The target is a DUF4440 domain-containing protein.

Target sequence: MNPNPDTAGRASSTIDLAELLQRYSDAWHRHDLDAIMSMHTDDTVFHLHNGNGAAVGAPQVREAFQLALAVYPDLSATQTAVEIGETHALVQSVMRSSAAGRVVEAEAVDVFRFVDGLISRKDTYLDTAALAG

Starting minibinder sequence: MSSLFKALYAWLKSNGGDPYLKEVFEIAVEIFENFVKENPDASDEDVERIERALFQYLKKVMRIVRRQKQ

Predicted structure:
């Protein structure tokens, strides 16, 4: 069993950040908003780069994530590349949805910033033209 | 720093430096420098492979950002 929350929230190496990102991906796969938000800082920022502004603070970020899951209830993502530094990570993925009887695939890049082993900022660059198709 | 990164950096500077593209570039450089620092025995091929992988992230972000401005 993992150690207590204080230890789990303080990443001490890139190995710990890799495990955090694995848990984060698993939580998104389950559509588990509580688990997702537990891995973000209270002052976290989420910016989907689609022309709209960023969500600032955990309540706004939770609302943005909830909306994304509601718009694409069968959306899944497969990580195709992960590069992790000391305080940042780059994640490439392919997102898939079969809503409305049409299978679409879109590429995405997520840029993560970490503070004390939690996600303090997530910037998503999603090819929304492919999803509109 | 490889010729691929140098060319991209020059391009970003000449295009007025979109702040989000500049940030992603700086993050990629930090990840690359950390890899080299922590892996002093890495082969030239391994170093080139990670540079190419990081460059692919930058290319994808640039493509997506360009589409959003059209």
């Amino acid at each position: 069993m993992n150690p207590n929350p204080d230890t789990a929230g303080r990443a001490s190496s890139t190995i710990d950040l890799a495990e955090l990102l694995q848990r984060y991906s698993d939580a998104w796969h389950r559509h588990d908003l509580d688990a997702i938000m537990s891995m973000h800082t209270d002052d976290t920022v989420f910016h989907l780069h689609n022309g709209n502004g960023a969500a600032v603070g955990a309540p706004q970020v939770r609302e943005a994530f909830q909306l994304a899951l509601a718009v694409y209830p069968d959306l899944s993502a497969t990580q195709t590349a992960v590069e992790i530094g000391e305080t940042h990570a780059l994640v490439q993925s392919v997102m898939r949805s079969s809503a409305a009887g049409r299978v679409v695939e879109a590429e995405a890049v997520d840029v993560f910033r970490f503070v004390d082993g939690l996600i303090s900022r997530k910037d998503t660059y999603l090819d929304t033209a492919a999803l509109a198709g | 720093m490889s010729s691929l990164f140098k060319a991209l950096y020059a391009w970003l500077k000449s295009n007025g430096g979109d702040p989000y593209l500049k940030e992603v570039f700086e993050i990629a450089v930090e990840i690359f420098e950390n890899f080299v620092k922590e892996n002093p025995d890495a082969s030239d091929e391994d170093v080139e492979r990670i540079e190419r992988a990081l460059f692919q992230y930058l290319k994808k972000v640039m493509r997506i950002v360009r589409r959003q401005k059209q």

Every structure and every effect on binding described here was predicted by computation, not measured.

## Mutant 1: positions 28, 57 and 60

The binder mutations A28->L, Y57->R and K60->R came out behind the starting design, the initial reference, in the prediction. On binder helix 3, Y57 had hydrogen-bonded to the backbone of target A81, V82 and L90, while K60 had paired with target E107. A28, on helix 2, had only grazed target L90. The mutant could not be placed reliably, and no single mutation can be blamed.

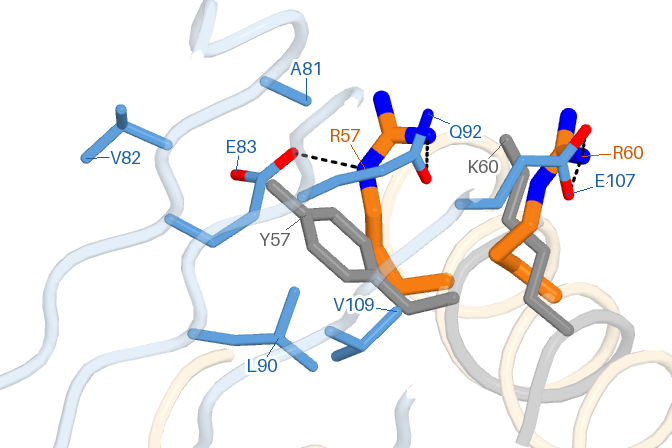
Y57->R and K60->R near target A81, L90, Q92 and E107, with old side chains gray, new ones orange and target residues blue. Here and below, any dashes link polar atoms that lie close in one sampled model; the description keeps to bonds found in a majority of the models.

## Mutant 2: positions 20, 28 and 57

The calculation disfavored Y20->H, A28->R and Y57->F together. Binder Y20 had rested against target H47 and H49, and phenylalanine at 57 lacks tyrosine's hydrogen-bonding hydroxyl. Either change, or a charge beside target L90, may have mattered, but the modelled complex was too uncertain to tell.

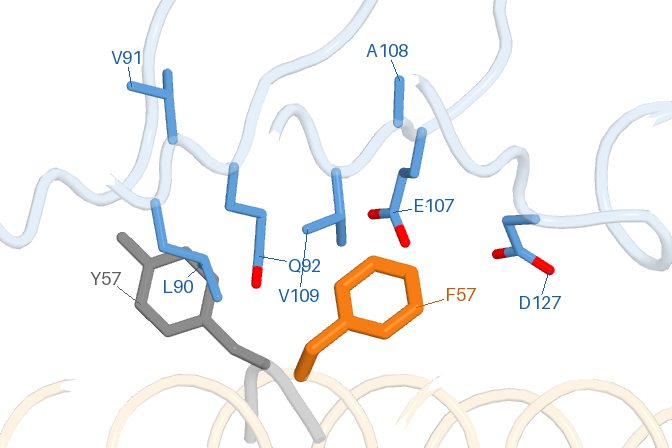
Y57->F with target L90, Q92 and V109.

## Mutant 3: position 38

E38->P fell behind in the prediction. Binder E38 had sat near the similarly charged target E86, so removing its charge might have helped. Proline probably disturbed helix 2, however, and no dependable binding mode emerged.

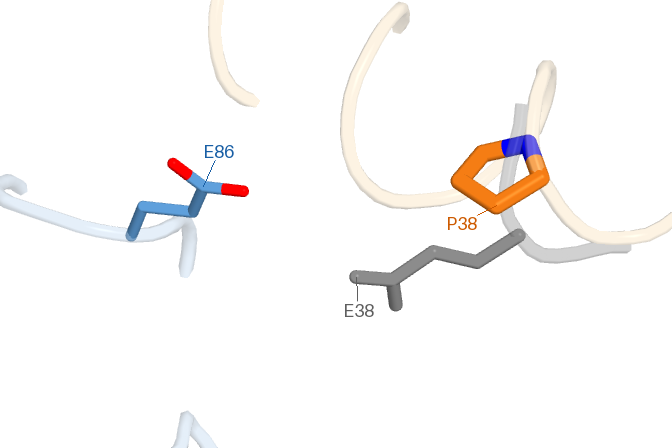
E38->P overlaid on the reference pose, beside target E86.

## Mutant 4: position 54

L54->R was strongly disfavored by the calculation. The leucine, on helix 3, had lain against target E83. Although arginine offered a complementary charge, the binder's placement became uncertain, leaving no contacts to explain the drop.

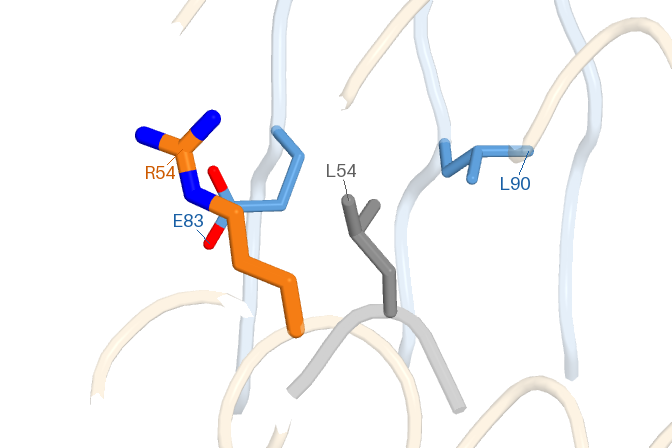
L54->R overlaid on the reference pose, with target E83 and L90.

## Mutant 5: positions 50, 54 and 61

Combining I50->L, L54->Q and V61->I put the design behind in the prediction. Binder L50 leaned more fully on target E83, Q54 only brushed it, and I61 kept valine's partners, target V109 and Y125. The salt bridge from binder R63 to target D127 also disappeared, which may have contributed.

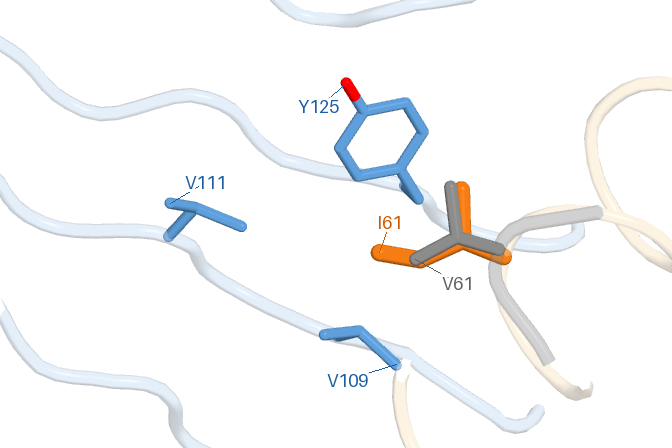
V61->I with target V109, V111 and Y125.

## Mutant 6: positions 57, 60 and 68

With Y57->E, K60->S and Q68->V, the mutant came out far behind in the prediction. It lacked both the lysine that had paired with target E107 and the glutamine that had hydrogen-bonded to the backbone of target H49. Glutamate also seems ill suited to the patch around target L90 and E83, though no trustworthy pose was available to check this.

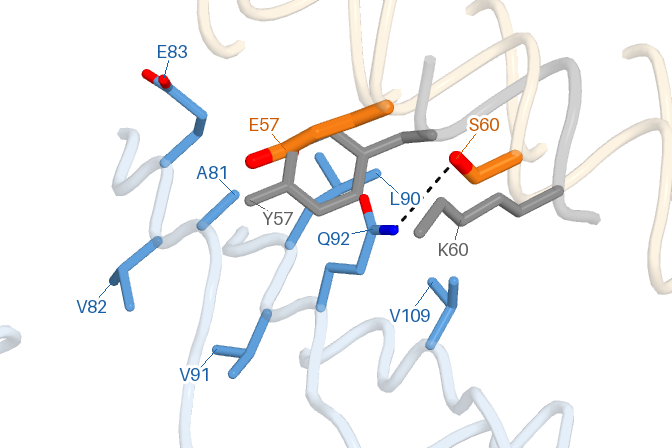
Y57->E and K60->S with target E83, L90, Q92 and V109.

## Mutant 7: position 57

The calculation heavily disfavored Y57->W. Tyrosine had fitted among target A81, E83, L90, V91, Q92 and V109. The larger indole plausibly did not fit against these strands, and the mutant found no convincing orientation.

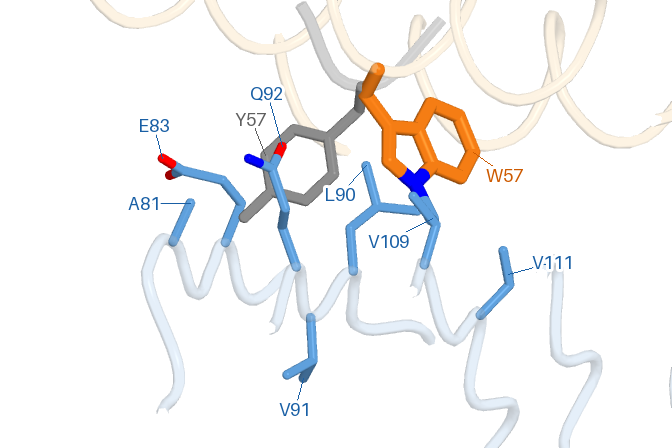
Y57->W with target A81, L90, Q92 and V109.

## Mutant 8: position 54

L54->V trailed the reference in the prediction. Unlike leucine, valine made no lasting contact with target E83, and binder R63 lost its salt bridge to target D127. The shorter side chain probably lacked the reach.

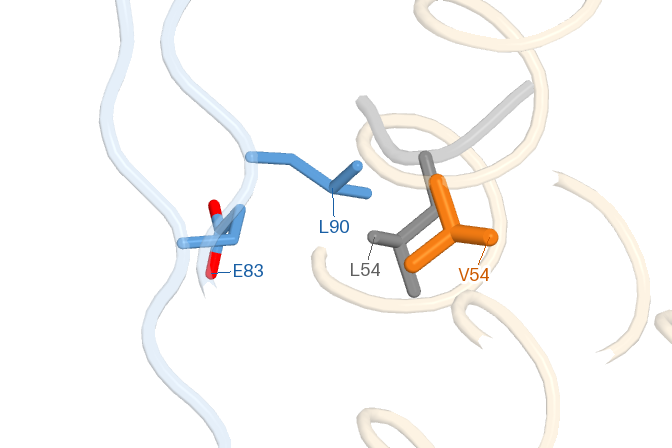
L54->V with target E83 and L90.

## Mutant 9: position 14

S14->A was favored by the calculation, and this mutant became the reference. Neither residue, on helix 1, touched the target consistently, so contacts do not explain the gain. Alanine's preference for helices may have steadied the binder's fold.

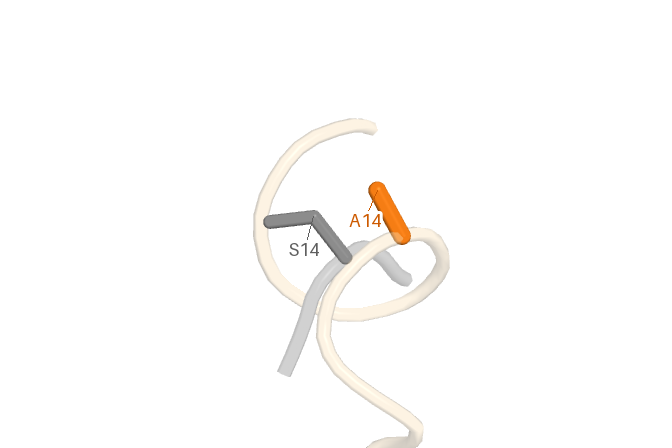
S14->A, with no target residue near enough to draw.

## Mutant 10: positions 20, 37 and 68

Y20->R, K37->G and Q68->G came out behind the new reference in the prediction. Binder R20 retained target H49 and Y125 but lost H47. The glycines removed a salt bridge to target E86 and a hydrogen bond to the backbone of target H49, and may have loosened their helices. These effects could not be separated.

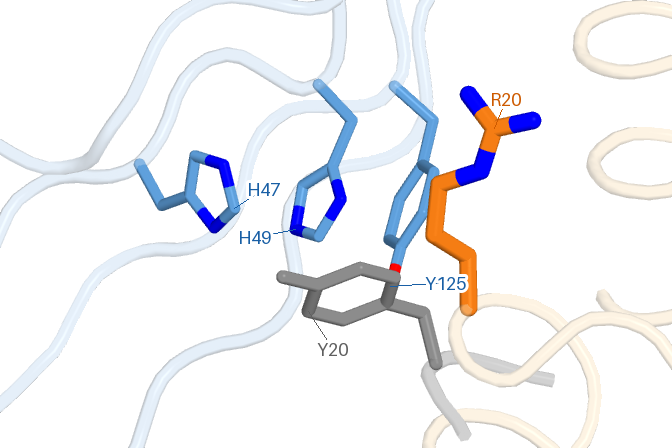
Y20->R with target H47, H49 and Y125.

## Mutant 11: positions 27, 30 and 54

The trio I27->L, E30->D and L54->R was disfavored by the calculation. Binder residue 27 left target H88 and L90 for Y125 while keeping V111, and residue 30 traded hydrogen bonds to target T87 and H88 for a salt bridge to R113. Binder R54 did pair with target E83 here. But the whole binder shifted and its Y20 lost its packing, so the new contacts apparently did not repay those given up.

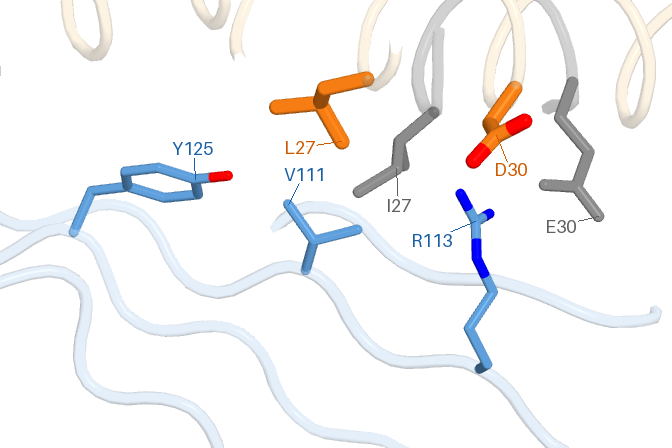
I27->L and E30->D with target V111, R113 and Y125, the old binder overlaid on the new pose.

## Mutant 12: position 31

I31->W landed far behind in the prediction. From helix 2, the isoleucine had nestled against target E83, A89 and L90. Tryptophan was probably too bulky for that space, and the complex could no longer be modelled with confidence.

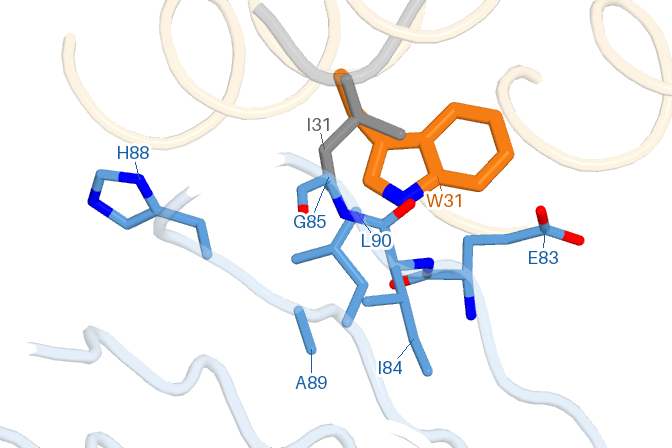
I31->W overlaid on the reference pose, with target E83, A89 and L90.

## Mutant 13: position 57

Y57->I was strongly favored by the calculation and joined S14->A in the reference. Isoleucine gave up tyrosine's hydrogen bonds to the target backbone and sat against target A81, L90 and V109. Binder Y20 and K60 also lost packing, against target Y125 and Q92 respectively.

A compact aliphatic group seems to suit this nonpolar patch better than a large ring, perhaps because it needs less room and buries no hydroxyl. That reading fits tryptophan's result and is compatible with the combined mutants carrying phenylalanine, arginine or glutamate here.

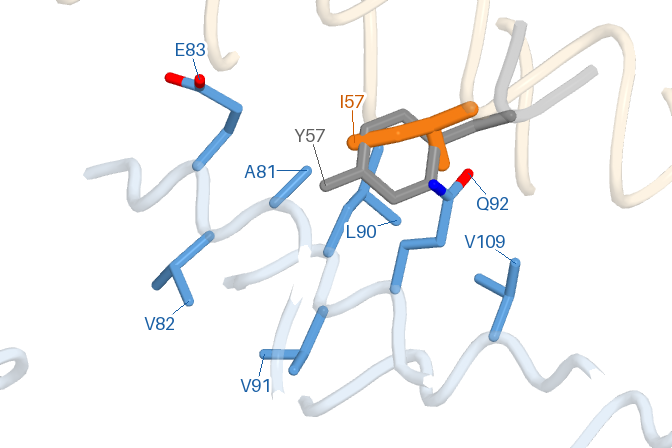
Y57->I with target A81, L90, Q92 and V109.

## Mutant 14: position 53

A53->K came out about level in the prediction and was not kept. Lysine lay against target E83, which alanine had scarcely reached, but formed no salt bridge. The extra packing apparently added little.

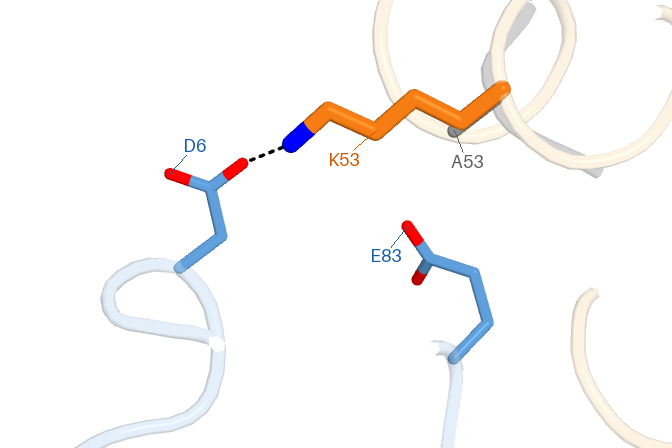
A53->K with target D6 and E83.

## Mutant 15: position 20

The calculation was essentially indifferent to Y20->E, so tyrosine stayed. Glutamate lost the ring's contact with target H47 but remained against target H49 and hydrogen-bonded to it, seemingly an even trade.

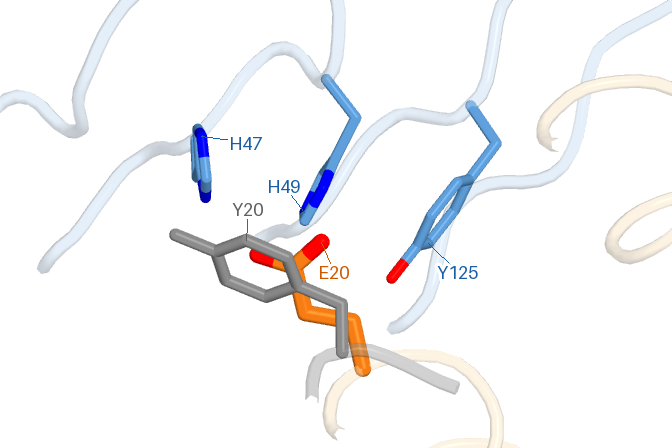
Y20->E with target H47, H49 and Y125.

## Mutant 16: positions 56, 60 and 61

Together, Q56->H, K60->R and V61->W came out ahead in the prediction, and all were carried forward. Binder residue 56 still only skimmed target Q92. Binder R60 kept the salt bridge to target E107, with its packing moving from target E107 and V109 to Q92. Binder W61 presented a broader face to valine's partners, target V109 and Y125.

Elsewhere, binder N34 and I57 gained contact with target G85 and E83 respectively, although binder Y20 left target H47 and binder E23 approached the like charge of target D123. Better coverage of the target's strands may explain the gain, but no mutation can be credited alone.

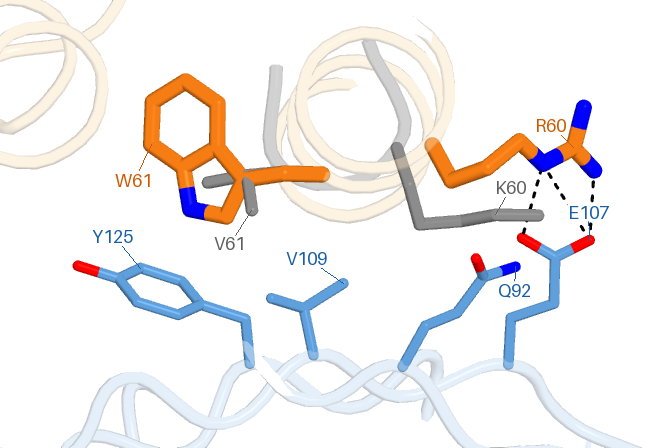
K60->R and V61->W with target Q92, E107, V109 and Y125.

## Mutant 17: position 68

Q68->F was sharply disfavored by the calculation. Near the end of helix 3, glutamine had hydrogen-bonded to the backbone of target H49 and L126. Phenylalanine rested on target H49 and N50 but could not replace those bonds, which probably anchored the helix end. Both earlier mutants lacking this glutamine had also fallen behind.

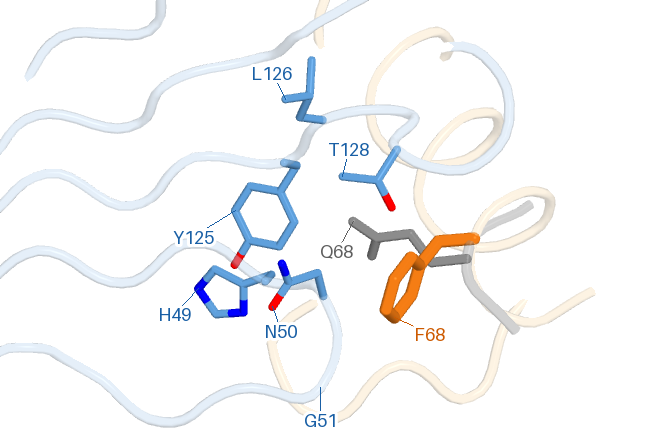
Q68->F with target H49, N50 and L126.

## Mutant 18: position 50

The prediction put I50->Y far behind the reference. Isoleucine had hardly touched target E83, whereas tyrosine lay against it and hydrogen-bonded to it. Binder E30 gained a hydrogen bond to target T87, while binder A53 lost contact with target E83. These contacts do not account for so large a drop.

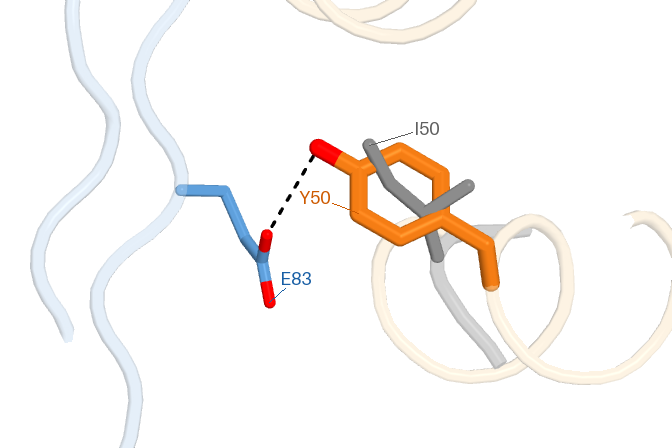
I50->Y with target E83.

## The resulting design

The best design was mutant 16, carrying S14->A, Q56->H, Y57->I, K60->R and V61->W. It came out far ahead of the start in the prediction, with a confidently modelled interface.

Final sequence: MSSLFKALYAWLKANGGDPYLKEVFEIAVEIFENFVKENPDASDEDVERIERALFHILKRWMRIVRRQKQ

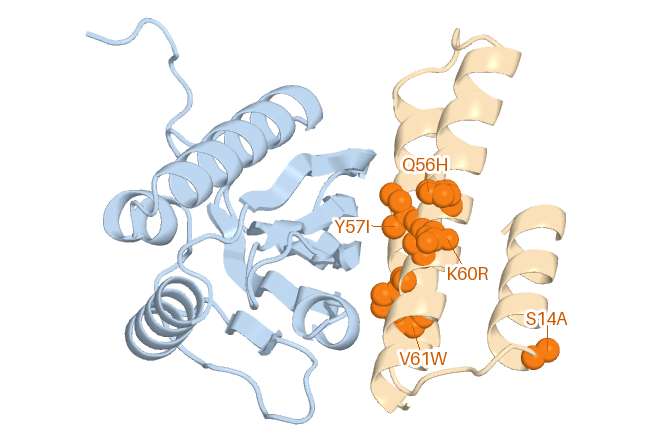
The final complex, with the target pale blue, the binder pale orange and side chains that differ from the start as orange spheres.

## What this target wants

The predictions favored a nonpolar face, built from binder helices 2 and 3, laid across the target's strands. Binder I27, I31 and I57 gathered around target L90, with the clearest evidence for a compact aliphatic residue at 57. Binder W61, I64 and V65 covered target Y125, where there was room for a large ring at 61.

Around this core, the favored design met the target's acids with positive side chains: binder K37 with target E86, R49 with target E83, R60 and R63 with target E107, and R67 with target D127. The calculation also preferred a hydrogen-bonding glutamine at binder position 68, leucine at 54 and, away from the interface, alanine at 14.

The predictions argued against tryptophan at binder positions 31 and 57, tyrosine at 50, phenylalanine at 68, valine or arginine at 54, and proline at 38. Added contact with target E83 did not by itself improve predicted binding, and the fit of a side chain appeared to matter more than how much it touched.